# Reading mutations in a minibinder against a Flavobacterium heptosyltransferase

The target is a family 9 glycosyltransferase (heptosyltransferase) from Flavobacterium, possibly just one domain of it.

Target sequence: MLSIIGSSLDKTYPLDYMSKLIDFIAAKGDVNLLFNYMPQQNEAAKIIYDGCTEATKSKIYPTALGKNIREFIAIMDSCYLIIGNDGGAINMAKALEKPSFIVFSPWIDKKGWATFEDGINHISLHLQEFKPNLFRGKSAKIIKKETAEFYREFTPELIYPKLSTFLKTHLK

Starting binder, a 65-residue miniprotein: MSLSDREQVEALVDLVRRYLRRFRRQGYSREQRRRYVDRILERLAEFLPNPEVFRELRRRVDREI

Modelled complex:
């Protein structure tokens, strides 16, 4: 399952970068890609979909969250893993003990949200782990205000190595 | 609350109970469990447009930390 859109713009990995991550995932094997998003996010989900290769698009399936939580839990329980933005879906997957790979927003302190991290079954990435100098002398309030600029520095190439290892471990 | 709202609360309470079992199994303190449950509920609020459902969920969950 892919948590492709966060609860707000400042918690959403850039849509063009997300398309690149999805293409990378799709190239790793014979997989079904369940897009998780809210109905009001259809336009942003379409932008991500349209940014993927045709080969990747053939593997993408939408999944709605909203009016039947038990049905959504059952769909999630049938998945091997979850990858994407910090949000409700990732936290539900952790309750179901599904392997999780989280891309945190630059303004979020991941210490308060990175439950059960073991480097194998639960992994999260934060831009500060790759580019600490960008954060020097800046408050969380300033980083939140400048989130778009910080996210542009969080390129897919920074994510690919750990994402590749996670996929090799958990995809069958 | 409607019947549908009560069903949402039950589903999410069951989910948080799985979290609490996982926290206890891994030796999280009561203070840690309270802190992380509060944050989990903030994220689960994304699925809950009705604030009354969220208040009931929090009330139920706070008894089980």
């Amino acid at each position: 399952m892919l948590s492709i859109i966060g609860s707000s713009l400042d918690k959403t990995y850039p849509l063009d970068y997300m398309s690149k991550l999805i293409d990378f995932i799709a190239a790793k094997g014979d997989v079904n890609l369940l897009f998780n998003y809210m109905p009001q996010q259809n336009e942003a989900a379409k932008i991500i979909y349209d940014g993927c290769t045709e080969a990747t698009k053939s593997k993408i399936y939408p999944t709605a969250l909203g009016k039947n939580i038990r049905e959504f839990i059952a769909i999630m329980d049938s998945c091997y893993l979850i990858i994407g933005n910090d949000g409700g879906a990732i936290n539900m997957a952790k309750a179901l003990e599904k392997p999780s790979f989280i891309v945190f927003s630059p303004w979020i302190d991941k210490k308060g949200w990175a439950t059960f991290e073991d480097g194998i079954n639960h992994i999260s990435l934060h831009l500060q782990e790759f580019k600490p100098n960008l954060f020097r002398g800046k408050s969380a309030k300033i980083i939140k205000k400048e989130t778009a600029e910080f996210y542009r520095e969080f390129t897919p190439e920074l994510i690919y190595p750990k994402l590749s290892t996670f996929l090799k471990t958990h995809l069958k | 609350m409607s019947l549908s709202d009560r069903e949402q609360v039950e589903a999410l309470v069951d989910l948080v109970r799985r979290y609490l079992r996982r926290f206890r199994r891994q030796g999280y303190s009561r203070e840690q469990r309270r802190r992380y449950v509060d944050r989990i509920l903030e994220r689960l609020a994304e699925f809950l447009p009705n604030p009354e459902v969220f208040r009931e969920l929090r009330r139920r969950v706070d008894r089980e930390i």

The target's site includes helical stretches at Ile69 to Ile73, Gly88 to Leu96 and Lys111 to Trp113. Around them lie loop residues such as Ser7, Lys11, Asp86, Glu97, Thr115 and Phe116, and a strand bearing His122.

Every structure and binding effect here is computed, and nothing has been measured. Each trial mutates the incumbent, the best design so far, and is compared with it. Mutated residues always belong to the binder, and the partners they touch belong to the target.

## Trial 1: Phe23 to Tyr, Glu46 to Asp

Q: Phe23, in the binder's first helix, rests on the target's Thr115 and Phe116. Glu46, in its second, hydrogen-bonds to Ser7 and the Gly88 backbone. Is this variant a predicted upgrade or downgrade?

A: A downgrade, so the starting design stays. Tyr23 keeps both partners, but Asp46 only grazes Ser7. The shorter acid probably lacks the reach, though the added hydroxyl on Tyr23 may also matter.

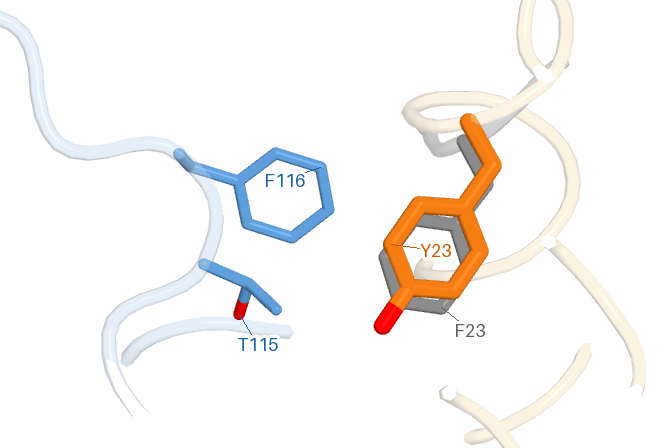
Phe23 to Tyr beside the target's Thr115 and Phe116, with the old side chain gray, the new one orange and target residues blue. Here and below, any dashes link polar atoms that lie close in one sampled model; the text goes by what most predictions agree on, which may be fewer bonds.

## Trial 2: Glu10 to Asp, Leu44 to Phe

Q: Glu10, in the first helix, brushes the target's Arg70, and Leu44, in the second, lies against Met92. Do these mutations strengthen the binder's predicted hold?

A: Yes, and both are carried forward. Asp10 remains peripheral, while Phe44 covers Asn91 as well as Met92, plausibly filling the space better. The binder's Gln8 also gains hydrogen bonds to the target backbone.

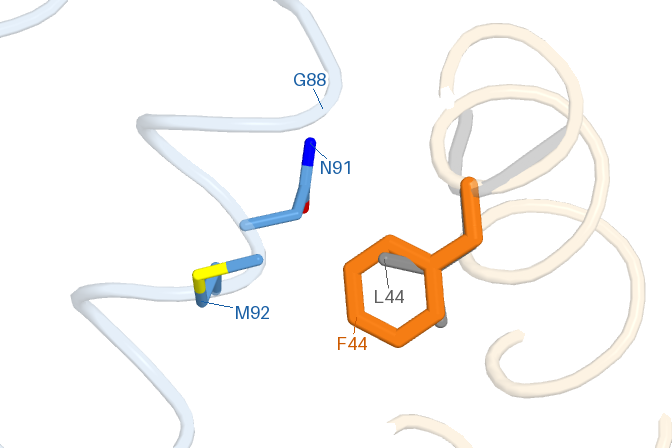
Leu44 to Phe, with the target's Gly88, Asn91 and Met92.

## Trial 3: Glu7 to Asp, Asp14 to Glu, Phe47 to Glu

Q: In the first helix, Glu7 has no lasting partner and Asp14 forms a salt bridge with the target's Arg70. In the second, Phe47 contacts Ile69, Gly88 and Met92. Is predicted binding damaged?

A: It isn't; binding improves, and all three join the incumbent. Asp7 and Glu14 both pair with Arg70. Glu47 gives up Ile69, while the binder's Glu46 gains a salt bridge to the target's Lys11. Better charge pairing may explain the gain, but no mutation is tested alone.

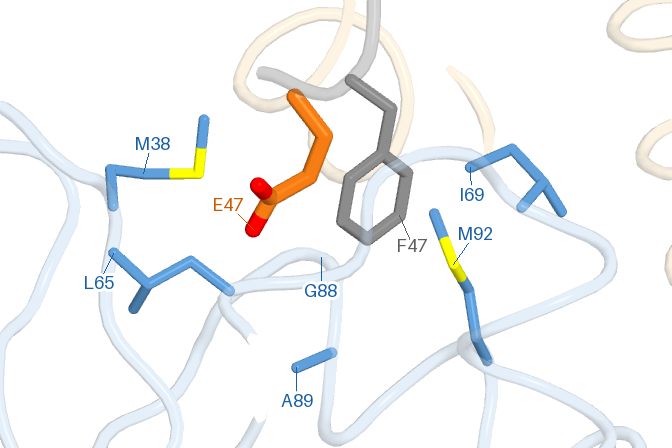
Phe47 to Glu among the target's Ile69, Gly88, Ala89 and Met92.

## Trial 4: Asp7 to Glu, Tyr36 to Lys

Q: Asp7 lies against the target's Arg70 in a salt bridge, and Tyr36, in the second helix, touches Thr115. Does predicted binding drop?

A: No, it holds about steady, and the incumbent stays. Glu7 keeps the salt bridge, while Lys36 finds no stable partner. Either acid seems to serve at position 7, and the Tyr36 contact looks dispensable.

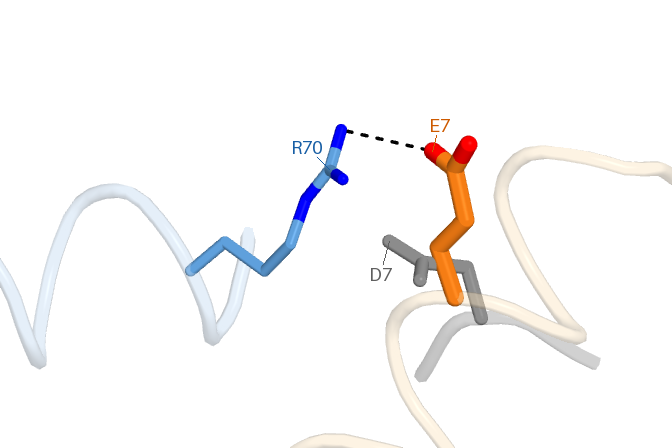
Asp7 to Glu next to the target's Arg70.

## Trial 5: Asp7 to Lys, Leu15 to Tyr

Q: Asp7 pairs with the target's Arg70, and Leu15, in the first helix, nestles among Ile73, Met92, Ala95 and Leu96. What happens to predicted recognition?

A: It suffers badly, and the variant is dropped. The complex cannot be modelled reliably, so its contacts are unknown. Lysine could repel Arg70, and tyrosine could crowd the nonpolar patch.

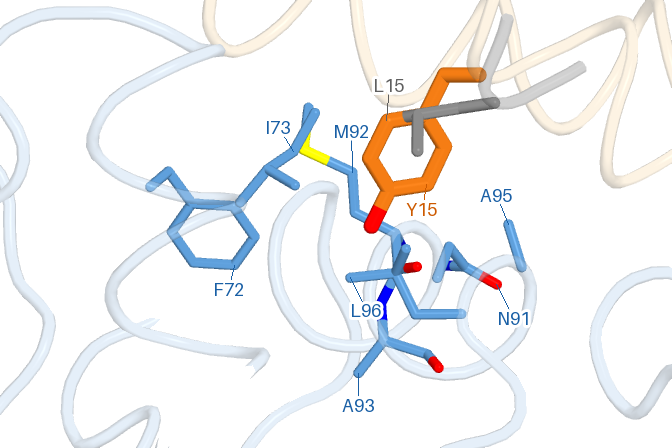
Leu15 to Tyr amid the target's Ile73, Met92, Ala95 and Leu96.

## Trial 6: Arg22 to Glu, Glu47 to Gln

Q: Arg22, in the first helix, leans on the target's Phe116 and hydrogen-bonds to His122. Glu47 touches Gly88 and Met92. Is predicted binding worse or better?

A: Neither; it is about the same, and the incumbent remains. Glu22 keeps only Phe116, and Gln47 only Gly88. Apparently neither the bond to His122 nor the charge at position 47 is essential.

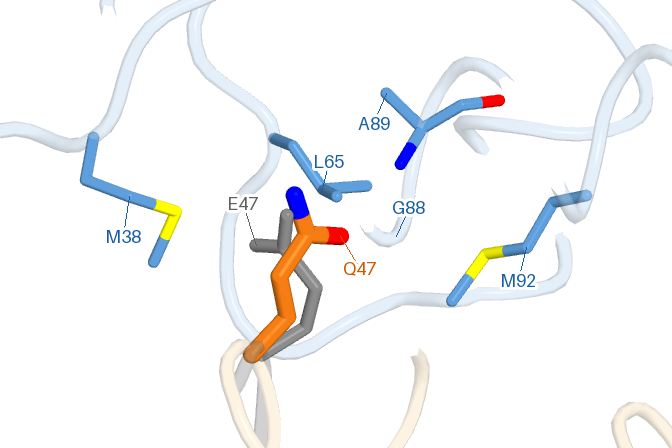
Glu47 to Gln near the target's Gly88, Ala89 and Met92.

## Trial 7: Ala11 to Val, Arg22 to Gly

Q: Ala11, in the first helix, sits against the target's Ile69 and Arg70, while Arg22 reaches Phe116 and His122. Is the variant a predicted upgrade or downgrade?

A: A downgrade, and it is set aside. Val11 keeps the same partners, but Gly22 scarcely meets Phe116. Glycine removes packing and tends to loosen helices, though the branched valine could also fit poorly.

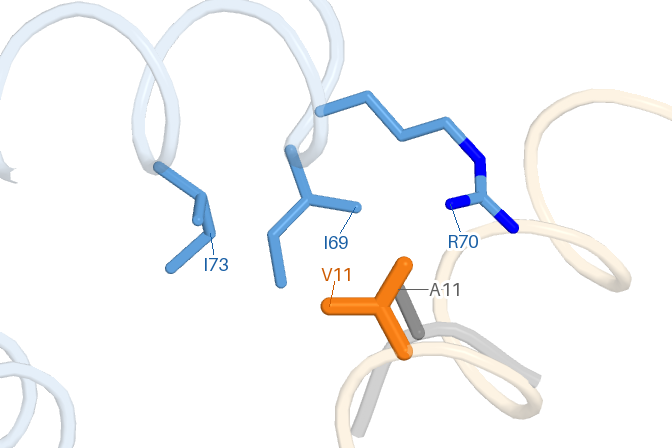
Ala11 to Val facing the target's Ile69, Arg70 and Ile73.

## Trial 8: Leu15 to Lys, Tyr19 to Val, Arg39 to Gln

Q: Leu15 occupies the target's nonpolar patch. Tyr19, a turn along, hydrogen-bonds to the Asn91 backbone and contacts Lys94, Ala95 and Phe116. Arg39, in the second helix, bonds to the Gly112 backbone and touches Trp113. Does the predicted hold strengthen?

A: No, it gets much weaker, so none is kept. The binder shifts position: Lys15 pairs with Asp77, Val19 touches only Ala95 and Leu96, and Gln39 bonds to Asn91. The new polar contacts probably cannot repay the disrupted central packing.

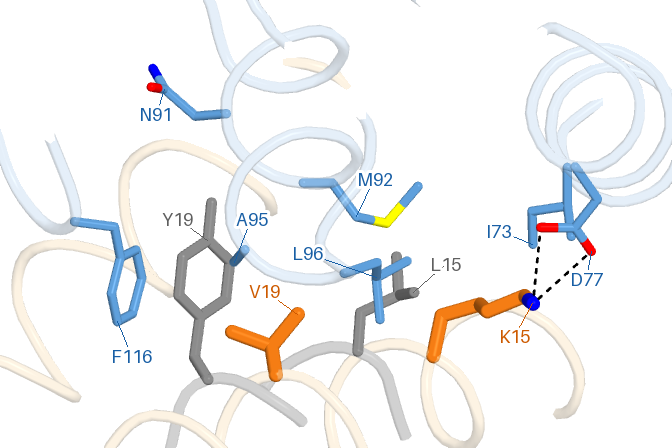
Leu15 to Lys and Tyr19 to Val, with the target's Ile73, Asp77, Asn91, Ala95 and Leu96.

## Trial 9: Arg25 to Glu, Arg39 to Met

Q: Arg25, in the first helix, forms a salt bridge with the target's Glu97, and Arg39 engages Gly112 and Trp113. Do these mutations damage predicted binding?

A: They don't; binding is roughly stable, and the incumbent stands. Glu25 loses the salt bridge, and Met39 keeps the packing without the hydrogen bond. Both polar contacts appear optional.

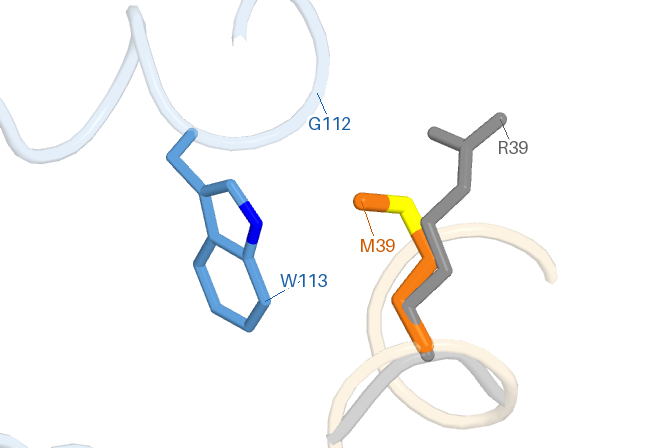
Arg39 to Met beside the target's Gly112 and Trp113.

## Trial 10: Gln8 to Asp, Phe54 to Val

Q: Gln8 touches the target's Asn68 and Ile69, hydrogen-bonding to the latter's backbone. Phe54, in the binder's third helix, has no regular target contact. Does predicted binding drop?

A: No, it climbs, and this variant becomes the incumbent. Asp8 keeps the backbone bond, Val54 stays off the target, and the binder's Leu12 gains contact with Met92. These small differences do not clearly explain the gain.

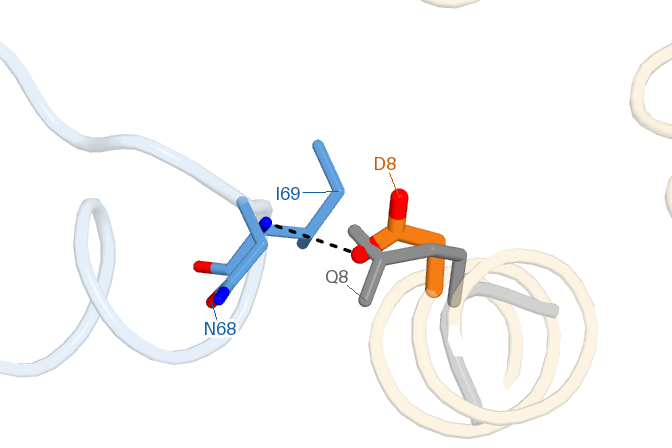
Gln8 to Asp by the target's Asn68 and Ile69.

## Trial 11: Leu15 to Phe, Arg18 to Lys, Arg43 to Gln

Q: Leu15 and nearby Arg18 both touch the target's Ala95 and Leu96. Arg43, in the second helix, pairs with Asp86 and lies against Trp113, close to the like-charged Lys11. How does predicted recognition respond?

A: It suffers severely, and the incumbent stays. Phe15 loses Ile73 and Leu96, Lys18 makes only glancing contact, and Gln43 trades the salt bridge for hydrogen bonds to Asp86 and Asn91. Poorer packing and lost charge pairing may both contribute.

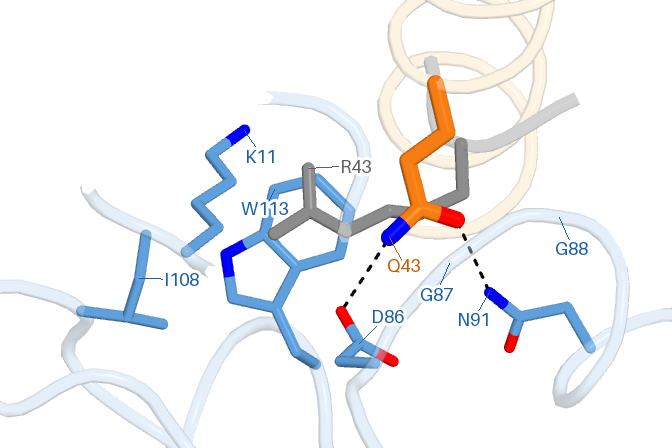
Arg43 to Gln among the target's Lys11, Asp86, Asn91 and Trp113.

## Trial 12: Glu14 to Gln, Arg39 to Met

Q: Glu14 pairs with the target's Arg70, and Arg39 now contacts only Trp113. Is predicted binding worse or better?

A: Far worse, so neither is kept. Gln14 has no lasting partner, Met39 touches Gly112, and the binder's Ala11 leaves Ile69 and Arg70. Met39 is tolerated in trial 9, so the lost charge at position 14 is the likelier cause, even though the binder's Asp8 now pairs with Arg70.

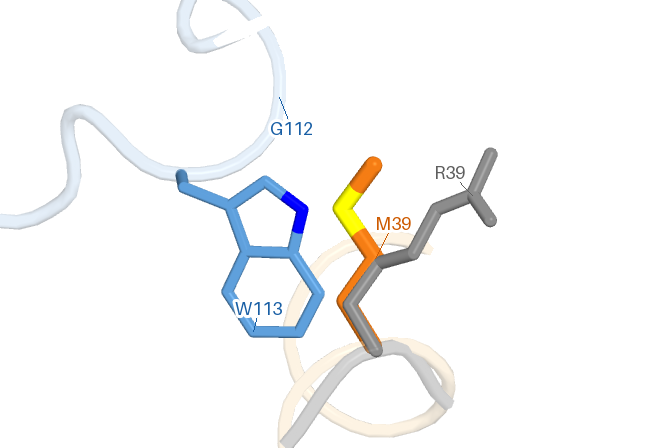
Arg39 to Met, shown with the target's Gly112 and Trp113.

## Trial 13: Leu12 to Tyr, Arg22 to Ala

Q: Leu12, in the first helix, contacts the target's Ile69 and Met92, and Arg22 spans Phe116 and His122. Is this a predicted upgrade or downgrade?

A: A large downgrade, and it is discarded. Tyr12 keeps both partners, but the binder's Asp8 loses its backbone bond. Ala22 keeps only Phe116, as the tolerated Glu22 does in trial 6. That hints at crowding by tyrosine, although alanine may simply be too short.

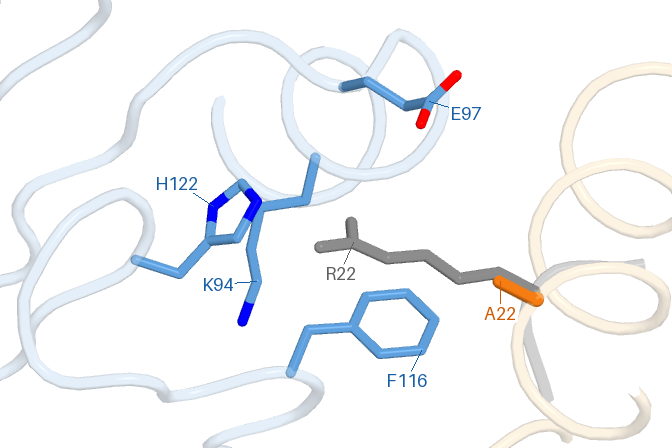
Arg22 to Ala near the target's Lys94, Glu97, Phe116 and His122.

## Trial 14: Asp10 to Tyr, Arg43 to Asn, Phe44 to Met

Q: Asp10 skims the target's Arg70, Arg43 pairs with Asp86, and Phe44 covers Asn91 and Met92. Do these mutations strengthen predicted binding?

A: No, it weakens greatly, and the incumbent remains. Tyr10 makes no regular contact, Asn43 hydrogen-bonds to Asp86 and Asn91, and Met44 keeps only Met92. As in trial 11, a neutral amide may be a poor substitute for arginine, though losing the ring at position 44 could matter too.

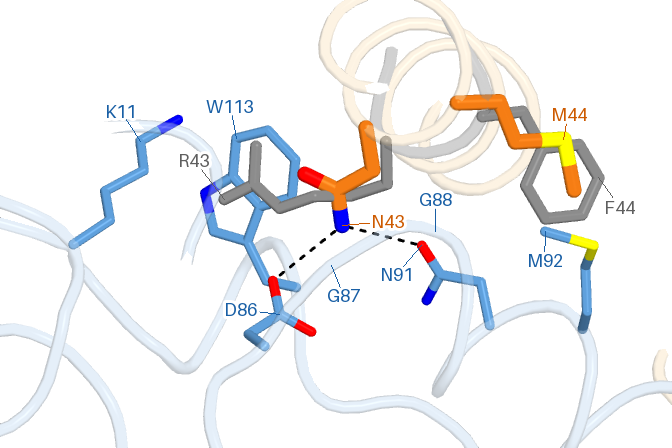
Arg43 to Asn and Phe44 to Met, with the target's Asp86, Asn91, Met92 and Trp113.

## Trial 15: Asp8 to Ser, Arg39 to Glu

Q: Asp8 hydrogen-bonds to the backbone of the target's Ile69, and Arg39 rests on Trp113. Is predicted binding damaged?

A: It is; binding suffers, and both are dropped. Ser8 only brushes Lys67 and Ile69, and Glu39 touches Gly112 instead of Trp113. Serine is probably too short for the bond that glutamine and aspartate can make, and the charge reversal may add to the cost.

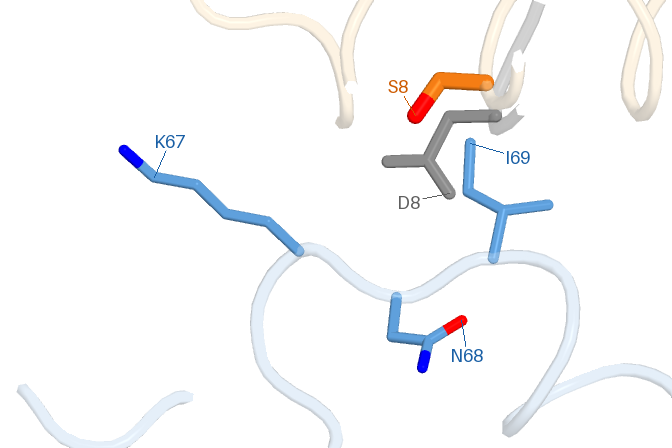
Asp8 to Ser alongside the target's Lys67, Asn68 and Ile69.

## Trial 16: Arg22 to Val, Phe23 to Ser, Gln26 to Asn

Q: All three first-helix residues contact the target's Phe116, with Arg22 also reaching His122 and Phe23 reaching Thr115. Does predicted binding drop?

A: Yes, steeply, and the incumbent stays. Val22 touches Glu97 and Phe116, Ser23 loses Thr115, and Asn26 hardly reaches Phe116. Shortening all three likely leaves the target's ring poorly covered.

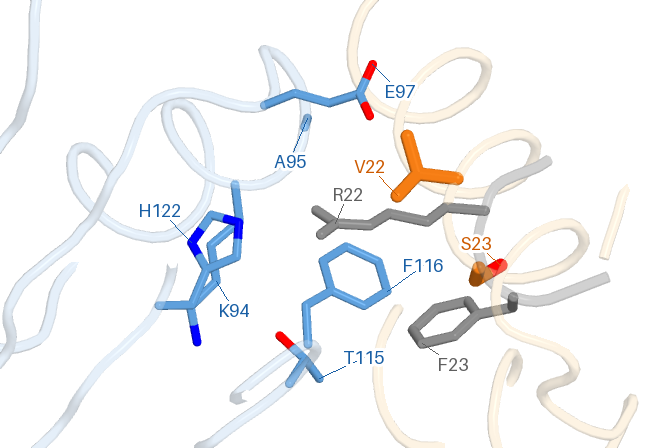
Arg22 to Val and Phe23 to Ser, with the target's Glu97, Thr115, Phe116 and His122.

## Trial 17: Asp10 to Glu, Glu14 to Phe, Phe23 to Arg

Q: Asp10 grazes the target's Arg70, Glu14 pairs with it, and Phe23 lies on Thr115 and Phe116. What is the predicted effect on recognition?

A: Recognition suffers greatly, and none is kept. No new side chain holds a steady contact, and the binder's Tyr19 loses its backbone bond to Asn91. Removing both a salt bridge and aromatic packing probably loosens the first helix.

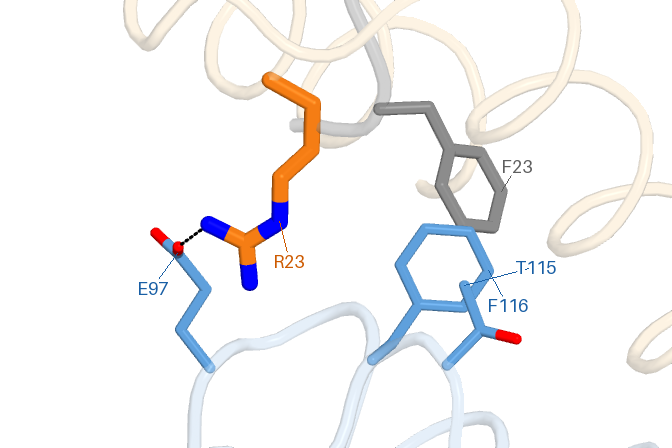
Phe23 to Arg near the target's Glu97, Thr115 and Phe116.

## The resulting design

The best design overall comes from trial 10 and carries the mutations of trials 2, 3 and 10: Asp7, Asp8, Asp10, Glu14, Phe44, Glu47 and Val54. It is predicted to bind far better than the start, and its interface is modelled with confidence.

Its sequence: MSLSDRDDVDALVELVRRYLRRFRRQGYSREQRRRYVDRILERFAEELPNPEVVRELRRRVDREI

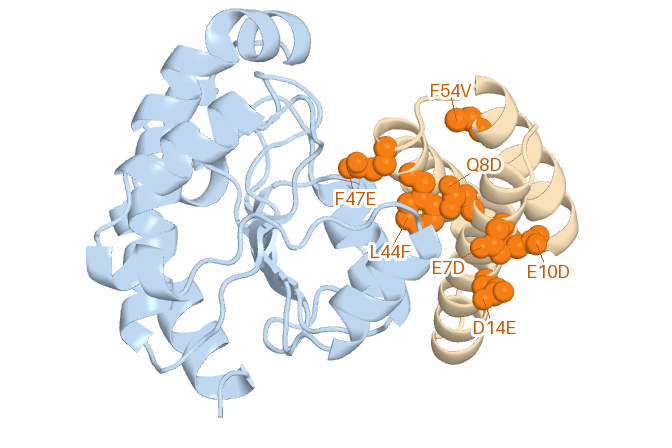
The whole final complex, with the target pale blue, the binder pale orange and side chains that differ from the start as orange spheres.

## What this target wants

Because every trial changes several residues, these preferences are inferences. The predictions favor a nonpolar core, with the binder's Leu15 among the target's Ile73, Met92, Ala95 and Leu96, flanked by Ala11, Leu12, Tyr19 and Phe44. At the target's Phe116, they favor the binder's Phe23 and a long side chain at position 22.

Around that core, they favor acids at binder positions 7 and 14 facing the target's Arg70, and Asp8 bonding to the target's Ile69 backbone. The binder's Arg43 suits the target's Asp86, and its Glu46 reaches the target's Ser7 and Lys11. Binder positions 25, 36, 39 and 47 each tolerate at least one substitution.

The predictions disfavor variants with an aromatic or charged residue at binder position 15, tyrosine at 12 or lysine at 7. They also count against removing the charge at 14 or 43, replacing Phe23, or putting a short side chain at 19, 22 or 46.